Scientist: What is the target, and where does the binder sit?

Colleague: It is the UPF0147 protein ENN26_00125 from Thermofilum adornatum. The site is a helical surface with an exposed tryptophan, nonpolar neighbors and charged residues around them.

Scientist: Here is the target sequence: MGEVVPQIKNAIELLKQIADDRGVPRNIRRVATESIEVLMNPEMTPGLKAATVISKLDEISMDPNTPLFARTKIWQIVSLLEQVKD

And the starting design, a 93-residue minibinder: MSSSEEEEQYLLLLKLMGLRIIRILKKLGDKEKEEIYDRIDHAIKRSEDIEDAADKMNELVDFVKSDPKLSERILKLIEQYRRTVDEYIRRNQ

In silico complex, binder last:
Amino acid sequence: MGEVVPQIKNAIELLKQIADDRGVPRNIRRVATESIEVLMNPEMTPGLKAATVISKLDEISMDPNTPLFARTKIWQIVSLLEQVKD
Amino acid sequence: MSSSEEEEQYLLLLKLMGLRIIRILKKLGDKEKEEIYDRIDHAIKRSEDIEDAADKMNELVDFVKSDPKLSERILKLIEQYRRTVDEYIRRNQ
Repeated sequence: MGEVVPQIKNAIELLKQIADDRGVPRNIRRVATESIEVLMNPEMTPGLKAATVISKLDEISMDPNTPLFARTKIWQIVSLLEQVKD
Repeated sequence: MSSSEEEEQYLLLLKLMGLRIIRILKKLGDKEKEEIYDRIDHAIKRSEDIEDAADKMNELVDFVKSDPKLSERILKLIEQYRRTVDEYIRRNQ
């Protein structure tokens, strides 16, 4: 079974937008890159991937100094990943 | 970012917060309240401006606050919602 979980695929796309955006603070871009690595880890189940990334993103989503455009994408990613089940 | 684009971002952000709160509440399994949550969920999704979305979110918050067993997770999300609305209001004064 080589099917891609659509929510994970979409989350990776949004994370890449954050990771590649020089208008986003370096610490947030680093979290996005780390999150992509988690979502691409073949040793983890989709549910574990999602839960791990949600935990990382929740920490930075609570920071009101996170730029609005990045914060909105983070919440979109969290919304996608919360739909993922094992 | 233009004022219109900024408003669209805040609207989307508020919708995502509301939908996340509803998703958590539905997992708690109170079947008597599920129809109310579904109606608010659909109303939030259909909102076209921040004032309407905030009204629907305030309705949800008021309903949820009648339950004395609110989880810390939901209370944190409600606080994030309130801070986001306050942020928008401050930026548009």

Colleague: All structures and effects on binding here are computed, not measured. The binder uses helices 1 and 4. Its Leu13, Leu16, Met17 and Leu77 gather around target Trp75, while its Gln9, Tyr10 and Leu12 cover target Leu68 and Thr72. Binder Arg20 forms salt bridges with target Asp58 and Glu82.

Scientist: Would p.Arg73Phe/p.Asn92Ser hurt how this binder sticks to the target?

Colleague: No, it should help, according to the prediction. In helix 4, Arg73 gives up a salt bridge with target Glu82, and the phenylalanine lies against target Asp58 and Met62. Position 92 has no steady contact either way. An aromatic ring plausibly suits the methionine, though neither replacement is tested alone. This variant becomes the working design.

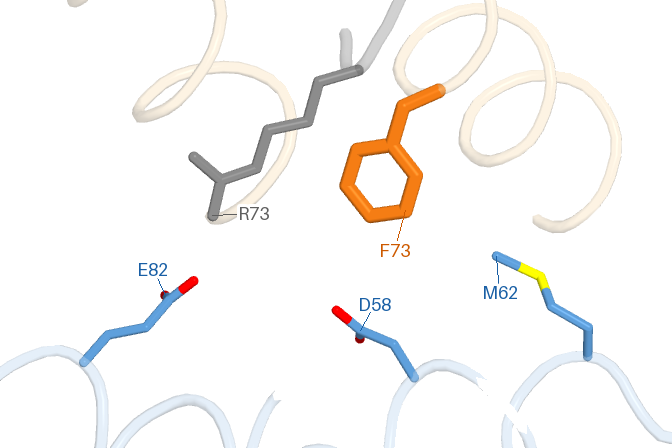
Binder replacement p.Arg73Phe near target Asp58, Met62 and Glu82, with the old side chain gray, the new one orange and target residues blue. Each close-up shows one of several predicted models, with close polar atoms joined by dashes; the description keeps to bonds found in a majority of the models.

Scientist: Does p.Ile24His reduce binding?

Colleague: No, it increases predicted binding. Ile24, in helix 1, has no lasting target contact, whereas histidine rests against target Glu82 and hydrogen-bonds to it. The gain probably comes from offering that carboxylate a donor, which isoleucine lacks. His24 joins Phe73 and Ser92 in the working design.

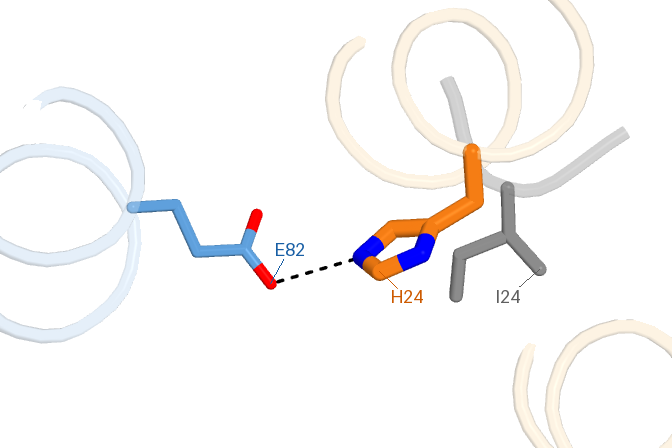
Binder replacement p.Ile24His beside target Glu82.

Scientist: Is the p.Thr84Ser/p.Glu87Asp variant a stronger binder than the working design?

Colleague: No, it is predicted to be far weaker, so neither replacement is kept. Both lie in helix 4. Glu87 forms a salt bridge with target Arg71, which the shorter aspartate only grazes. Position 84 makes no steady contact before or after. Lost reach may matter, but the pair cannot assign blame.

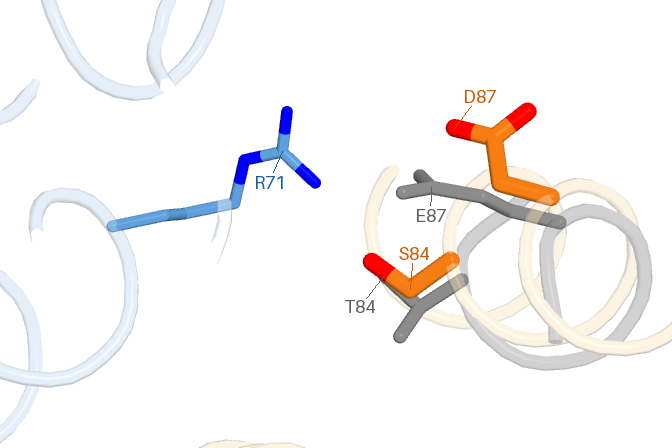
Binder replacements p.Thr84Ser/p.Glu87Asp near target Arg71.

Scientist: Any binding benefit from p.Thr84Ser alone?

Colleague: None. It's a large predicted liability, even though serine gains a hydrogen bond to target Arg71 that threonine lacks. The contacts don't explain this; perhaps threonine's methyl group supports the binder's own packing. It also means the previous loss cannot simply be pinned on Asp87. Thr84 stays.

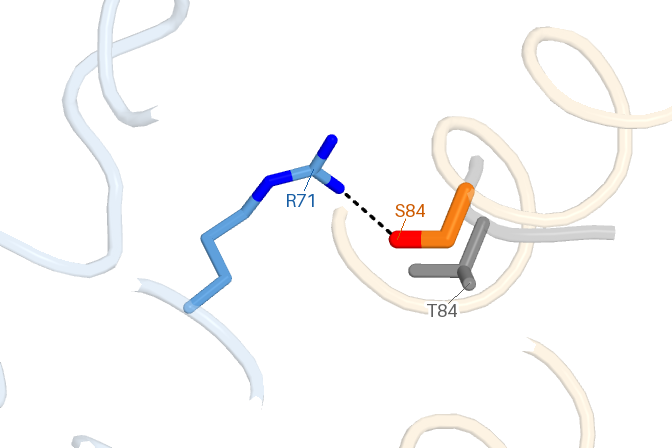
Binder replacement p.Thr84Ser near target Arg71.

Scientist: Would p.Tyr37Leu/p.Gln80Asp hurt binding?

Colleague: No, likely no real effect in the model. Position 37, in helix 2, has no steady target contact with either residue. In helix 4, aspartate leans on target Met62 as Gln80 does. Binder Arg23 gains a hydrogen bond to the backbone of target Ser79, and binder Arg83 meets Met62, without a net advantage. The working design is unchanged.

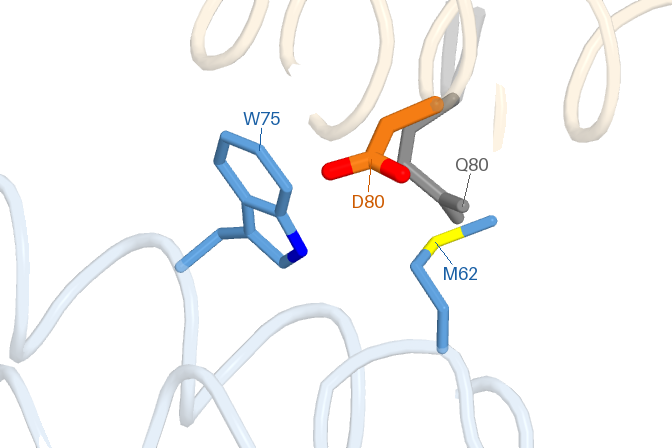
Binder replacement p.Gln80Asp with target Met62 and Trp75.

Scientist: Does p.Gln80Asp/p.Arg83Ser reduce binding?

Colleague: Yes, it sharply reduces predicted binding, and the pair is dropped. Asp80 still meets target Met62. Arg83, also in helix 4, has no steady target contact, and serine only brushes Met62. Binder Arg23 even gains hydrogen bonds to target Ser79, so the contacts offer no clear cause.

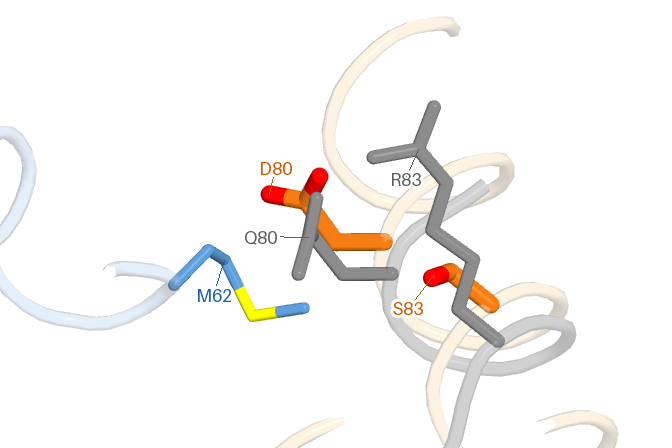
Binder replacements p.Gln80Asp/p.Arg83Ser near target Met62.

Scientist: Is p.Gln80Asp alone a stronger binder than the working design?

Colleague: No, it is predicted to be about equivalent, so Gln80 remains. Contact with target Met62 persists, and binder Arg23 settles against target Glu82. That implicates Ser83 in the previous loss, at least alongside Asp80. Arginine might stabilize the helix or balance nearby negative charge, but that is inference.

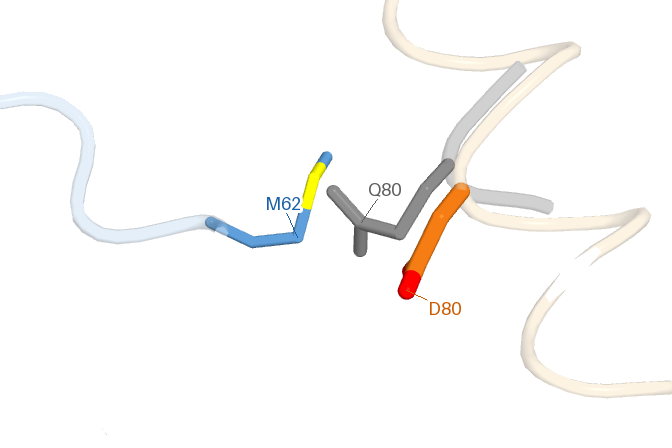
Binder replacement p.Gln80Asp beside target Met62.

Scientist: Any binding benefit from p.Glu5Asp?

Colleague: No benefit and no harm are predicted. Neither residue makes steady target contact from this spot early in helix 1. Shortening the side chain while keeping its charge apparently disturbs little. The working design keeps Glu5.

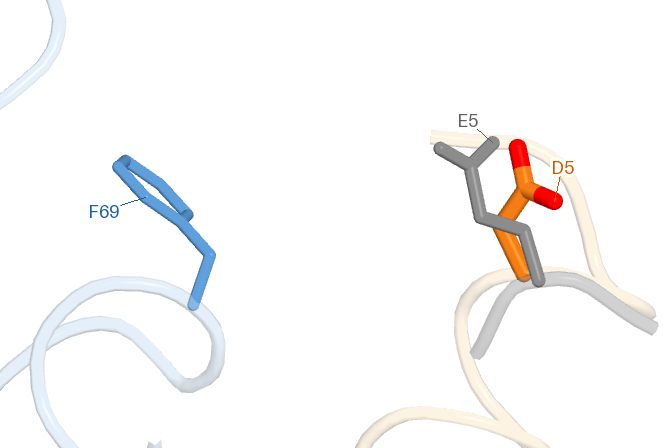
Binder replacement p.Glu5Asp with target Phe69.

Scientist: Would p.Leu13Tyr hurt how the binder sticks?

Colleague: Yes, it's predicted to hurt badly. Leu13, in helix 1, nestles against target Trp75. With tyrosine, the binder has no reliable modelled placement, so I can't describe new contacts. The larger ring or its polar hydroxyl may fit poorly there. Leucine stays.

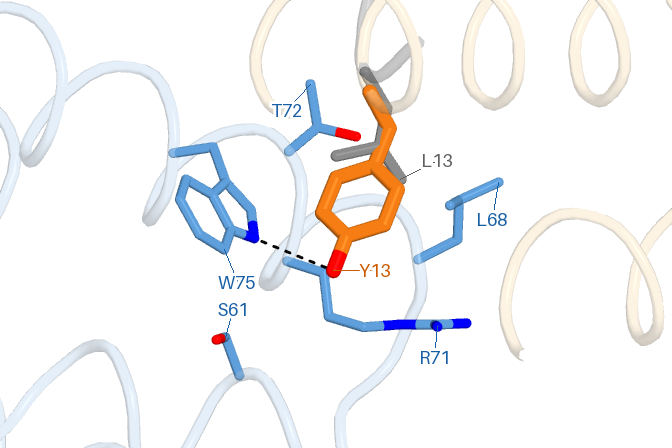
Binder replacement p.Leu13Tyr among target Ser61, Leu68, Arg71, Thr72 and Trp75.

Scientist: Does p.Gln80Asp/p.Thr84Ser reduce binding?

Colleague: Yes, predicted binding falls steeply, and the variant is set aside. Asp80 keeps the contact with target Met62, Ser84 has no steady partner, and binder Gln9 loses its packing against target Thr72. Since Asp80 alone is about neutral and Ser84 alone is very costly, serine is the likelier cause.

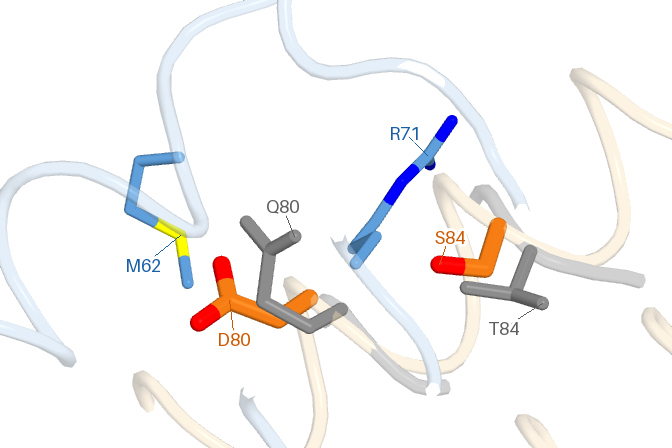
Binder replacements p.Gln80Asp/p.Thr84Ser with target Met62 and Arg71.

Scientist: Is the p.Leu13Phe variant a stronger binder than the working design?

Colleague: No, far weaker by prediction. Leucine's fit against target Trp75 again gives way to a complex too uncertain to interpret. Phenylalanine has no hydroxyl, so the bulk or rigid shape of the ring is the better explanation for both aromatic results. Leu13 is retained.

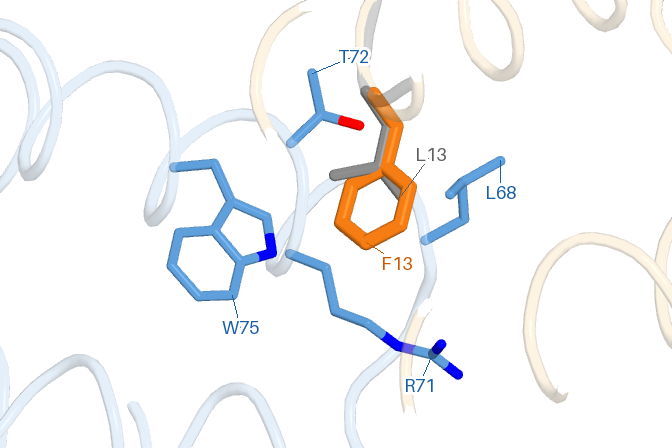
Binder replacement p.Leu13Phe among target Leu68, Arg71, Thr72 and Trp75.

Scientist: Any binding benefit from p.Met1Ser?

Colleague: No benefit, no harm, as modelled. This is the loop at the binder's amino terminus, where neither residue holds on to the target, so there seems little to gain or lose. The replacement isn't carried forward.

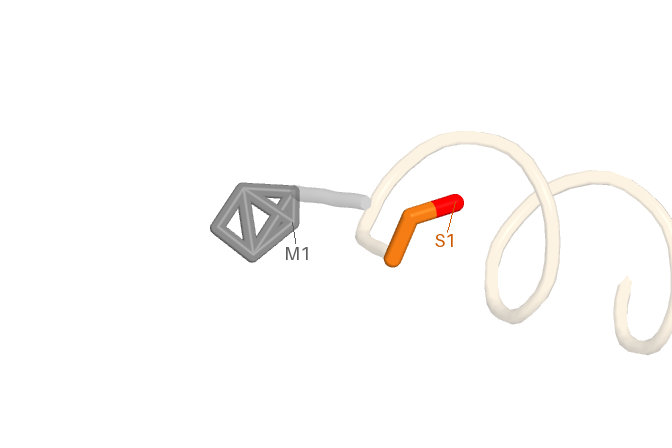
Binder replacement p.Met1Ser, with the old binder laid onto the new pose and no target residue close enough to draw.

Scientist: Would p.Tyr10Gln/p.Arg20Lys hurt binding?

Colleague: Yes, a large loss is expected, so both original residues stay. In helix 1, Tyr10 covers target Leu68, while Arg20 bridges target Asp58 and Glu82 and lies along Trp75 and Val78. The variant has no trustworthy pose. Lysine keeps the charge but lacks arginine's broad hydrogen-bonding head, and glutamine offers less nonpolar surface than tyrosine. Either could be responsible.

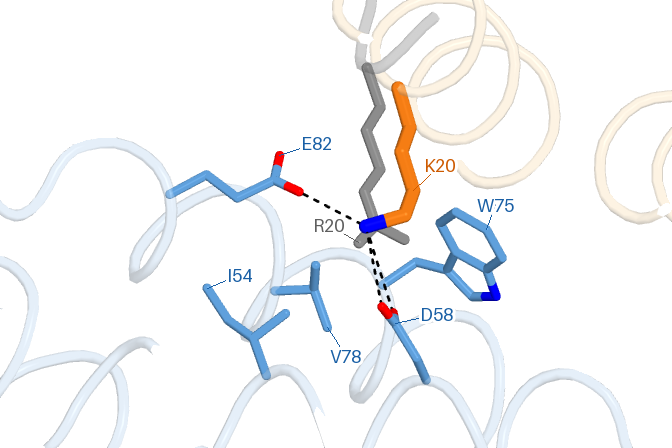
Binder replacement p.Arg20Lys among target Ile54, Asp58, Trp75, Val78 and Glu82.

Scientist: Does p.Met17Phe/p.Leu77Lys reduce binding?

Colleague: Yes, greatly, in the prediction, and neither is adopted. Met17 and Leu77 press on target Trp75 from helices 1 and 4, and the variant cannot be placed with confidence. A rigid ring may crowd the tryptophan, or lysine may bring charge into a nonpolar cluster. Their effects aren't separated.

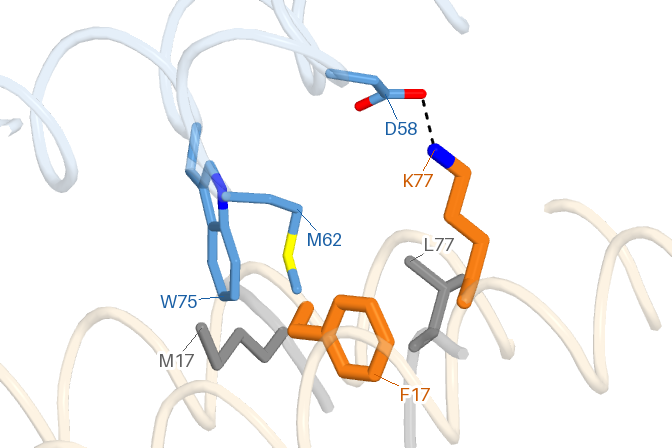
Binder replacements p.Met17Phe/p.Leu77Lys with target Asp58, Met62 and Trp75.

Scientist: Is the p.Tyr10Arg/p.Leu16Asp variant a stronger binder than the working design?

Colleague: No, it is computed to be much weaker, and the working design stands. Tyr10 normally contacts target Leu68, and Leu16, further along helix 1, contacts target Trp75 and Gln76. No dependable binding position emerges for the variant. Both replacements put charge where nonpolar surfaces meet, and aspartate also tends to weaken helices, so either or both may matter.

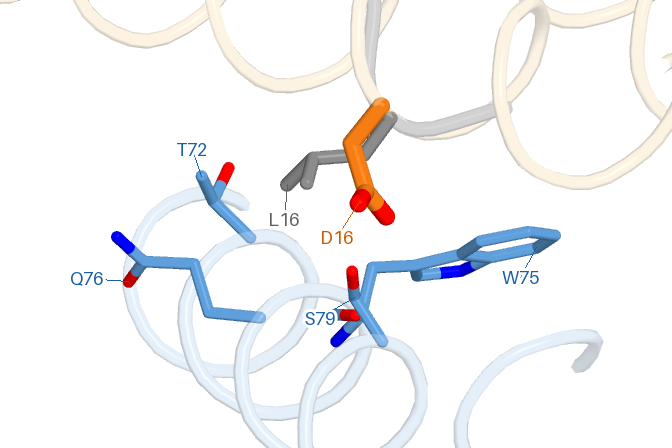
Binder replacement p.Leu16Asp, with the variant laid onto the earlier design's pose, near target Thr72, Trp75, Gln76 and Ser79.

Scientist: Any binding benefit from p.Gln9Tyr/p.Arg20His?

Colleague: None. It's a major predicted liability, so it isn't kept. Tyr9, in helix 1, still touches target Leu68 and Thr72 but lacks glutamine's hydrogen bond to Thr72. His20 stays against target Trp75 and Val78, yet makes hydrogen bonds to Asp58 and Glu82 in place of salt bridges. Binder His24 loses its bond to Glu82, while binder Phe73 gains contact with target Met62. Weaker polar anchoring is a plausible cause, though I can't apportion it between the replacements.

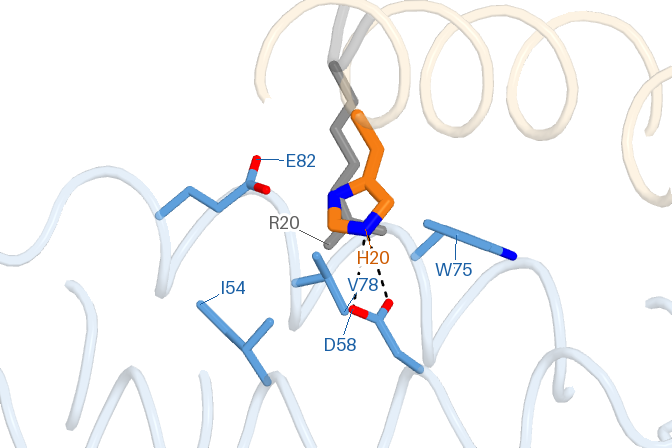
Binder replacement p.Arg20His among target Ile54, Asp58, Trp75, Val78 and Glu82.

Scientist: Would p.Glu6Arg/p.Leu13Ile hurt binding?

Colleague: Yes, it's predicted to hurt, though less than the aromatic replacements at position 13. In helix 1, Glu6 hardly reaches target Leu68, whereas arginine lies against it. Ile13 contacts target Arg71 and Thr72 instead of Trp75, and binder Gln80 gains a hydrogen bond to target Ser61. Isoleucine branches closer to the backbone, which may cost it the tryptophan contact, but Arg6 could contribute to the loss. Neither is kept.

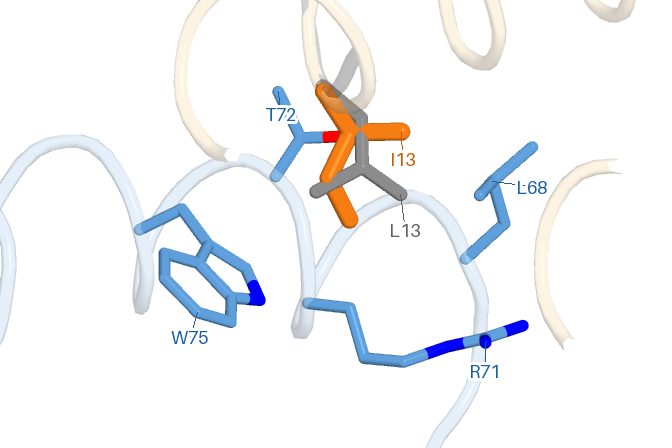
Binder replacement p.Leu13Ile among target Leu68, Arg71, Thr72 and Trp75.

Scientist: Which design comes out best overall?

Colleague: The one carrying p.Ile24His/p.Arg73Phe/p.Asn92Ser. It is predicted to bind better than the start, with a confidently modelled interface. In that model, binder Arg23 forms a salt bridge with target Glu82, and binder Lys76 and Gln80 lie against target Met62. Phe73 shows no steady contact there, so its role remains uncertain.

Its sequence is: MSSSEEEEQYLLLLKLMGLRIIRHLKKLGDKEKEEIYDRIDHAIKRSEDIEDAADKMNELVDFVKSDPKLSEFILKLIEQYRRTVDEYIRRSQ

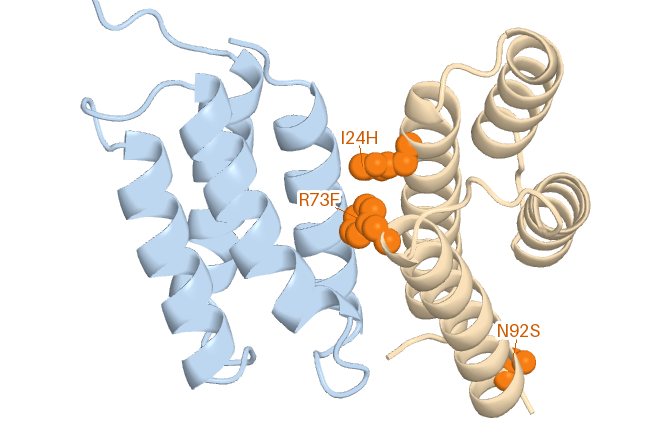
The final complex, with the target pale blue, the binder pale orange and side chains that differ from the start as orange spheres.

Scientist: So what does this target want from a binder?

Colleague: The predictions favor nonpolar, nonaromatic side chains around target Trp75: binder Leu13, Leu16, Met17 and Leu77. For target Asp58 and Glu82, they favor arginine at binder position 20, with histidine at 24 as a further partner for Glu82. They also support keeping binder Gln9 and Tyr10 over target Thr72 and Leu68, and binder Glu87 within reach of target Arg71. Of these positions, only 13 and 24 are tested singly.

They argue against aromatic rings at binder position 13 and, less directly, against new charges in the nonpolar cluster or shorter residues at 20. The replacements tried at 1, 5, 37 and 80 appear tolerated. Serine is disfavored at 84 and probably at 83, so even residues without a steady target contact can be worth preserving.